# Designing a minibinder for a phosphate ABC transporter substrate-binding protein

The target is a phosphate ABC transporter substrate-binding protein from Desulfobacteraceae.

Target sequence: MANTTVSASDLVVIVHPDNPMTRISQKDVSDMFLGRQRTFPTGDPALVLEANRNSSIRETFFLRLNGMTLKRLNAYWARLQFSGNVQPPPEMENSQAVLAAVRRHQNAIGYIDAGILDDTVKSVLRLKE

Starting binder: QPVDEELVEDFFKFVADELPIEYMSENNPELIDKMAKILNKYLGVTKKQVKRLFKKFLKKHIQ

Predicted structure:
């Protein structure tokens, strides 16, 4: 799309630059971050990296991704934790920690503010403001 | 921090669907402890609040 405007307030889903995937759907991202799917769409195992539990970026991410509030998300994980089958993804301290972890781990997936995106990682989904 | 009682009630409904009915009792401390740990972690609910809300849930839904 030649005329797509990039906003610093957008969120981007990122993977390691050597990950062959170039795009991922909102549905696949939602399934991965909600623990319904433990792999990338390619079938390869994924290391899903969550933002800090109470962060505004996590709230914004899930609202844009699938319309879930943090309260609904936390209630979802409470039910899955009771069942004992799935642990929530590990939480990173901030977006710089997500960037660093994605650079380090070829199978990692996370999300950050578009304003801090650089060439050391690859954007595979943009969630516009 | 206000407790969202609707979300806690929804959690109890989920638990009731997962367990045999005889386990859904105020006199099951293992269940109450497990629920309290989880609800504290994710919803900020205290064990005292869990006991109160669970008693209310049982009267309303199970007797």
């Amino acid at each position: 799309m030649a005329n797509t405007t990039v906003s610093a307030s957008d969120l981007v889903v990122i993977v390691h630059p050597d990950n062959p995937m170039t795009r991922i759907s909102q549905k696949d991202v939602s399934d991965m971050f909600l623990g319904r799917q433990r792999t990338f769409p390619t079938g390869d195992p994924a290391l899903v990296l969550e933002a800090n539990r109470n962060s505004s970026i996590r709230e914004t991410f899930f609202l844009r991704l699938n319309g879930m509030t943090l309260k609904r998300l936390n209630a979802y994980w409470a039910r899955l934790q009771f069942s004992g089958n799935v642990q929530p993804p590990p939480e990173m301290e901030n977006s710089q920690a997500v960037l660093a972890a994605v650079r380090r781990h070829q199978n990692a997936i996370g999300y950050i503010d578009a304003g801090i995106l650089d060439d050391t990682v690859k954007s595979v989904l943009r969630l516009k403001e | 921090q206000p407790v969202d009682e609707e979300l806690v009630e929804d959690f109890f409904k989920f638990v009731a669907d997962e367990l045999p009915i005889e386990y859904m009792s105020e006199n099951n401390p293992e269940l109450i402890d497990k629920m309290a740990k989880i609800l504290n972690k994710y919803l900020g609910v205290t064990k005292k609040q869990v006991k109160r809300l669970f008693k209310k849930f049982l009267k309303k839904h199970i007797q």

All structures and binding changes here are a model's predictions, not measurements.

## Round 1: Y23E and L43F

If we make Y23E and L43F in the binder, do we lose affinity? No, we are predicted to gain it, and this variant becomes the incumbent, the design to beat.

On binder helix 2, F43 keeps leucine's contacts with target N74 and A75 and adds A78, plausibly because a ring covers these small alanines better. Binder L19 also gains target F82, while binder F11 loses target R79. Loop position 23 has no steady contact before or after, though neither substitution is tested alone.

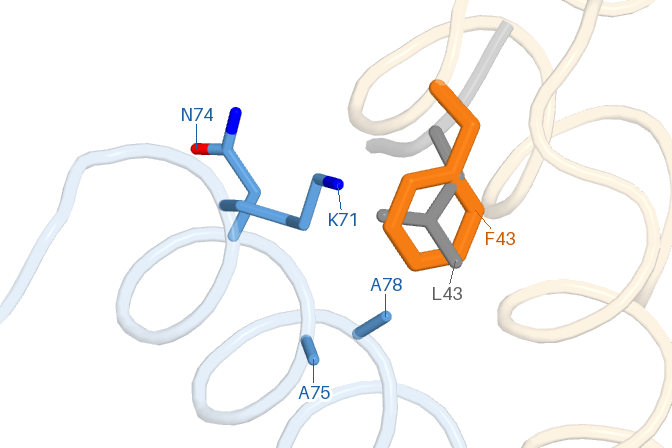
L43F beside target K71, N74, A75 and A78, with the old side chain gray, the new orange and the target blue. In every panel, a dashed line is a polar contact in that particular model; only those that persist from model to model count as bonds in the text.

## Round 2: F14Q, V15W and K41Q

Do F14Q, V15W and K41Q improve recognition of the target? No, predicted recognition worsens sharply, so the incumbent stays.

On helix 1, F14 and V15 originally touch target F82, while helix 2's K41 meets target R53 and Q81. The variant cannot be placed reliably, so disrupted packing around F82 is only a guess.

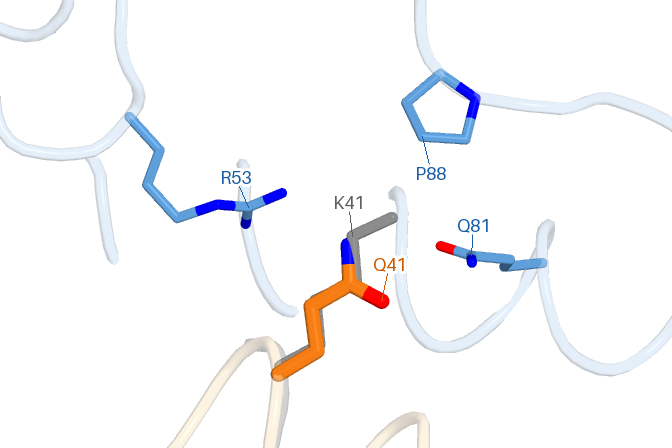
K41Q with target R53, Q81 and P88.

## Round 3: K41Y, Y42N and K51I

How do K41Y, Y42N and K51I affect recognition? It is predicted to improve, and all three enter the incumbent.

Y41 removes a positive charge beside target R53, packs against R53, P88 and E91, and hydrogen-bonds to E91. The smaller N42 preserves hydrogen bonds to target N74 and Q81. Position 51, on helix 3, stays outside the interface. Less repulsion and broader packing may explain the shared gain.

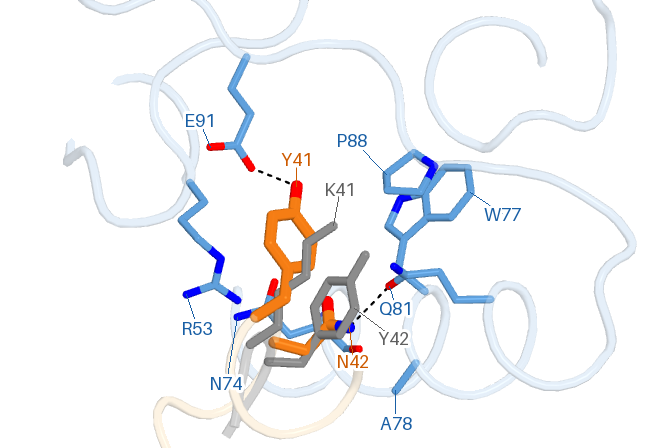
K41Y and Y42N among target R53, N74, Q81, P88 and E91.

## Round 4: L7A and F43H

Do we lose affinity with L7A and F43H? No, predicted affinity is about the same, and the incumbent stays.

On helix 1, A7 gives up leucine's contact with target K71. H43 retains target N74 but loses A75 and A78. These contacts appear dispensable, at least in this combination.

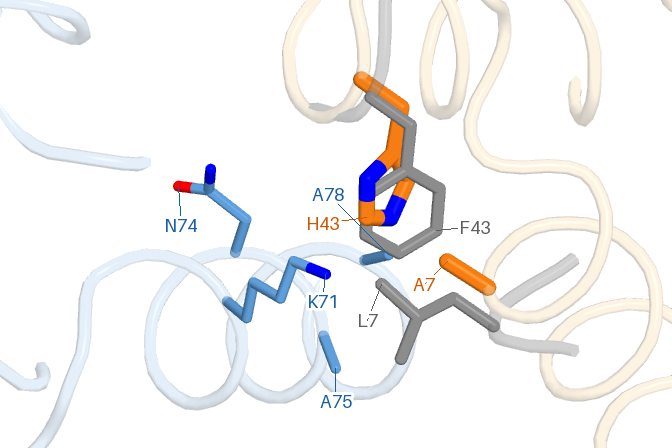
L7A and F43H near target K71, N74, A75 and A78.

## Round 5: E18Q and I38Q

Do E18Q and I38Q confer better recognition? No, it is computed to be far worse, and both are discarded.

Helix 1's position 18 only grazes the target either way. On helix 2, Q38 loses isoleucine's contact with target A78, while binder F14 and L19 lose target F82. A polar amide may suit this hydrophobic patch poorly.

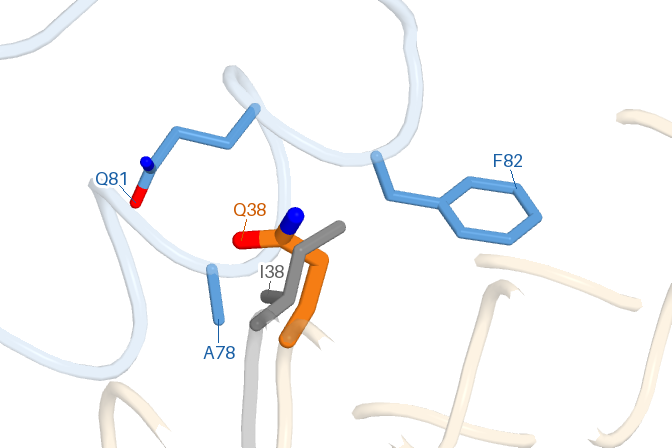
I38Q beside target A78, Q81 and F82.

## Round 6: F11Y, V15L and F43Y

What do F11Y, V15L and F43Y do to recognition? It suffers in the prediction, so none is kept.

On helix 1, Y11 hydrogen-bonds to the backbone of target A78 but trades F82 for R79. L15 still touches target F82, Y43 loses target A78, and binder D4 loses its salt bridge to target K71. The new bond apparently cannot repay the losses.

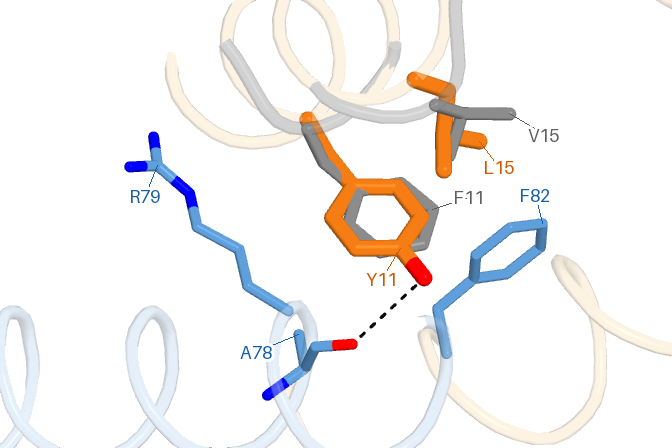
F11Y and V15L with target A78, R79 and F82.

## Round 7: F11W, L31F and F43L

If we make F11W, L31F and F43L, does affinity fall? Yes, predicted affinity falls steeply, and the incumbent stands.

W11 adds target R79 and a bond to A78's backbone, while L43 keeps only target N74. Both W11 and helix 2's F31 still touch target F82, but binder K34 loses its bond to that residue's backbone. Larger rings may crowd the site.

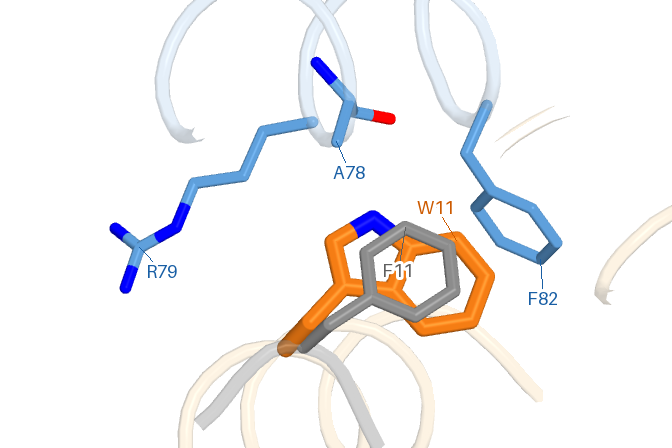
F11W near target A78, R79 and F82.

## Round 8: K34R and F43L

Is the target better recognised with K34R and F43L? No, modelled recognition is much worse, and neither is kept.

On helix 2, R34 preserves lysine's contacts with target F82. L43 loses target A78, binder Y41 loses packing against target P88 and E91, and binder D4's salt bridge disappears. Modest substitutions seem able to disturb distant contacts.

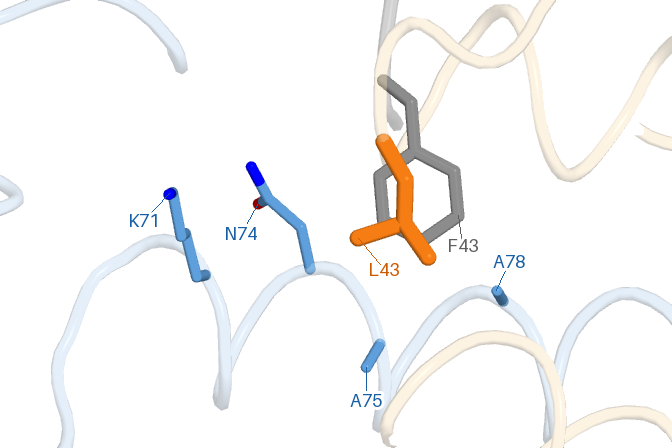
F43L beside target K71, N74, A75 and A78.

## Round 9: F11L, L19R and K34V

How does recognition respond to F11L, L19R and K34V? It is predicted to suffer badly, so the incumbent remains.

All three original side chains touch target F82. Now L11 trades it for target R79, the loop's R19 merely brushes it, and V34 loses both packing and hydrogen bond. Binder L39 takes over from L31 against F82, apparently without making up for the dismantled pocket.

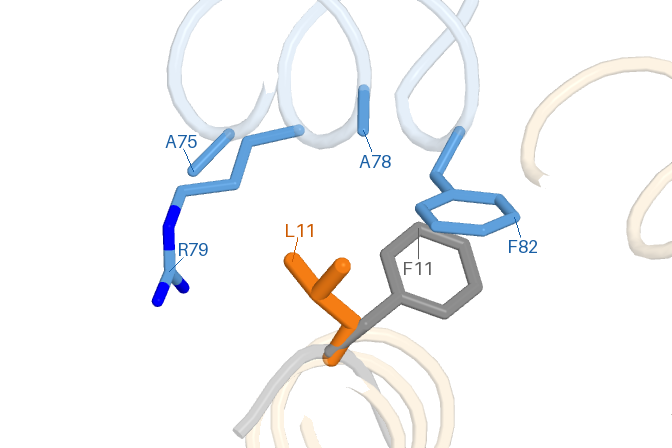
F11L with target A75, A78, R79 and F82.

## Round 10: F14Y and K34Y

Do F14Y and K34Y cost us affinity? Yes, computed affinity falls, and both are dropped.

Y14 leaves target F82 and hydrogen-bonds to S83. Y34 still touches target F82, but its hydrogen bond moves from the backbone of F82 to that of Q81. The hydroxyls may find partners at the expense of enclosing F82.

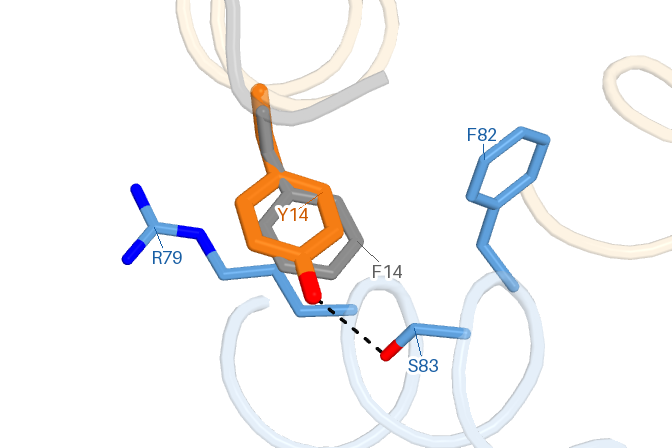
F14Y near target R79, F82 and S83.

## Round 11: F11E, L31I and F43H

Do F11E, L31I and F43H sharpen recognition? No, predicted recognition is far poorer, and the incumbent holds.

No dependable bound arrangement emerges, so the new contacts are unknown. Since H43 is tolerated in round 4, suspicion falls on the charge replacing F11 against target A78 and F82, or the altered branching at 31.

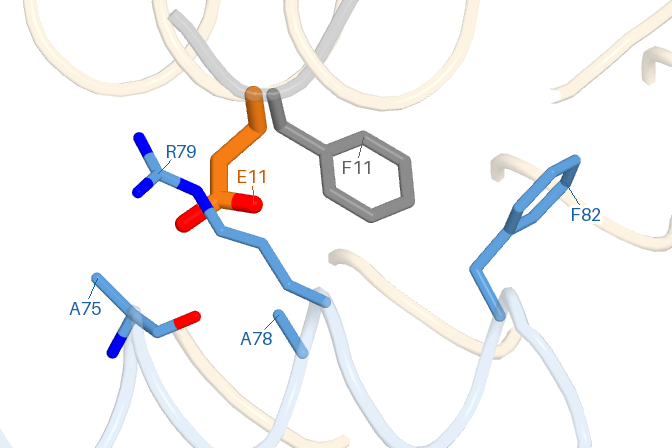
F11E, overlaid on the incumbent's pose, with target A75, A78, R79 and F82.

## Round 12: I38M and Y41F

What is the effect of I38M and Y41F on recognition? It deteriorates greatly in the model, so neither is kept.

M38 loses target A78. F41 keeps target R53 and P88 and adds Q81 but, lacking the hydroxyl, loses E91. Either isoleucine's branched shape or tyrosine's hydrogen bond could matter.

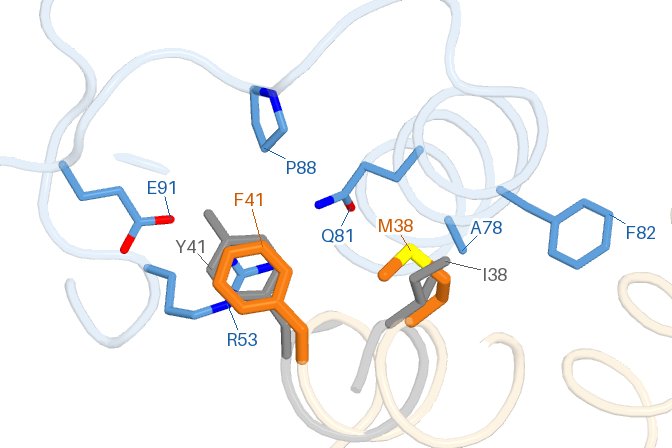
I38M and Y41F among target R53, A78, F82, P88 and E91.

## Round 13: F11Y and I38G

If we make F11Y and I38G, do we lose affinity? Yes, predicted affinity declines, and the incumbent stays.

Y11 keeps target A78 but loses F82. G38, without a side chain, surrenders target A78, Q81 and F82, probably leaving a gap. The contacts do not explain why this costs less than the variants carrying Q38 or M38.

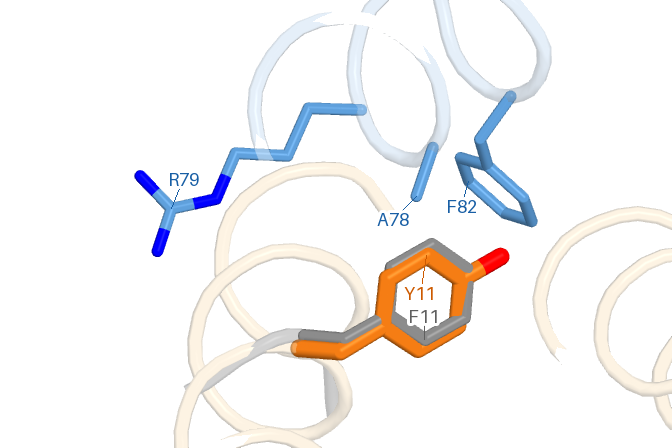
F11Y beside target A78, R79 and F82.

## Round 14: K34F and I38M

Do K34F and I38M bring improved recognition? No, computed recognition worsens severely, and both are set aside.

K34 and I38 both meet target F82, but the variant's placement is too uncertain to compare. Phenylalanine cannot supply lysine's side-chain hydrogen bond, which may contribute.

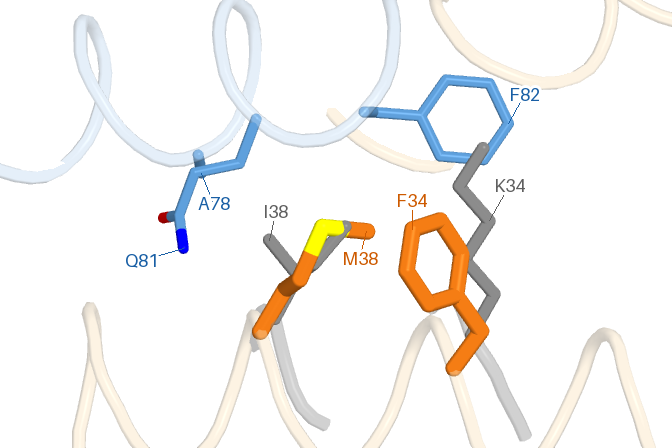
K34F and I38M with target A78, Q81 and F82.

## Round 15: F14H, Y41K and F43L

Where do F14H, Y41K and F43L leave recognition? It is predicted to weaken, so none carries forward.

H14 exchanges packing against target F82 for hydrogen bonds to S83 and R79's backbone. K41 trades target R53, P88 and E91 for a bond to Q87, and L43 loses target A78. Again, polar contacts seem a poor replacement for aromatic packing.

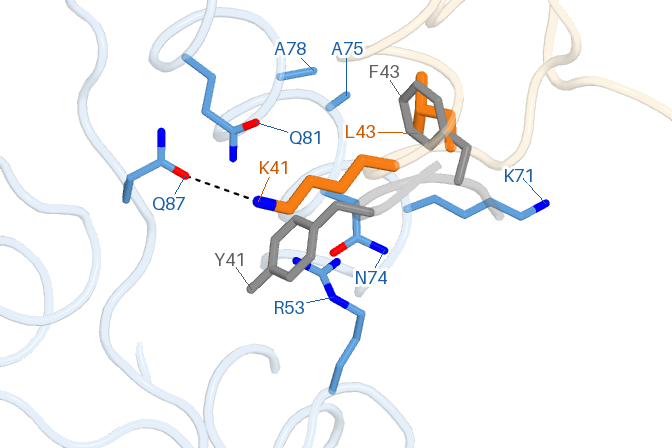
Y41K and F43L near target R53, N74, A75, A78 and Q87.

## Round 16: V15F, Y41R and N42Q

Is affinity lost with V15F, Y41R and N42Q? Yes, modelled affinity drops sharply, and the incumbent stands.

R41 forms a salt bridge with target E91 but stops packing against the similarly charged R53. Q42 keeps asparagine's contacts and adds a backbone bond to target R53. F15 still touches target F82 while binder F11 loses it, suggesting that the extra bulk displaces a neighbour.

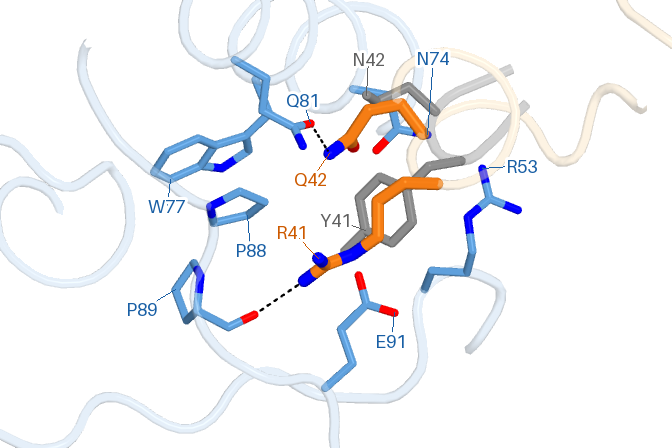
Y41R and N42Q among target R53, N74, Q81, P88 and E91.

## What this target wants

The best design overall comes from round 3 and carries Y23E, K41Y, Y42N, L43F and K51I.

Final sequence: QPVDEELVEDFFKFVADELPIEEMSENNPELIDKMAKILNYNFGVTKKQVIRLFKKFLKKHIQ

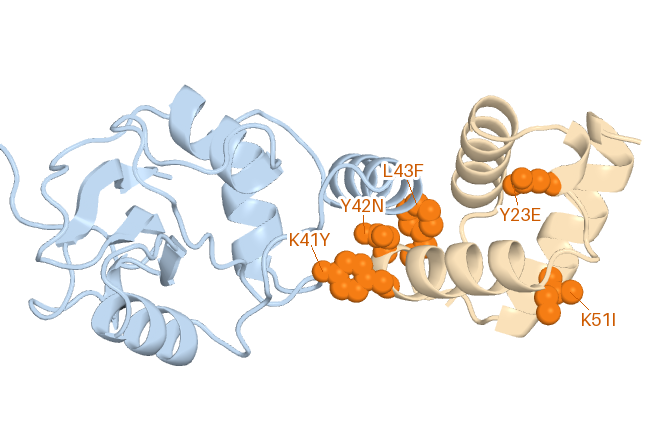
The final complex, with the target pale blue, the binder pale orange and side chains changed from the start as orange spheres.

The predictions favor a hydrophobic pocket around target F82, built from binder F11, F14, V15, L19, L31 and I38, with K34 bonding to the target backbone. Phenylalanines at 11 and 14 and aliphatic side chains around them fare best, although no substitution is tested alone.

Beside that pocket, they favor tyrosine at binder 41 to span target R53, P88 and E91, and asparagine at 42 to bond with target N74 and Q81. Phenylalanine suits binder 43, though histidine is tolerated there alongside A7.

The predictions argue against adding charge, polarity or bulk to the pocket, hollowing it out, or returning a positive charge to binder 41. Above all, they favor keeping target F82 enclosed over gaining hydrogen bonds nearby.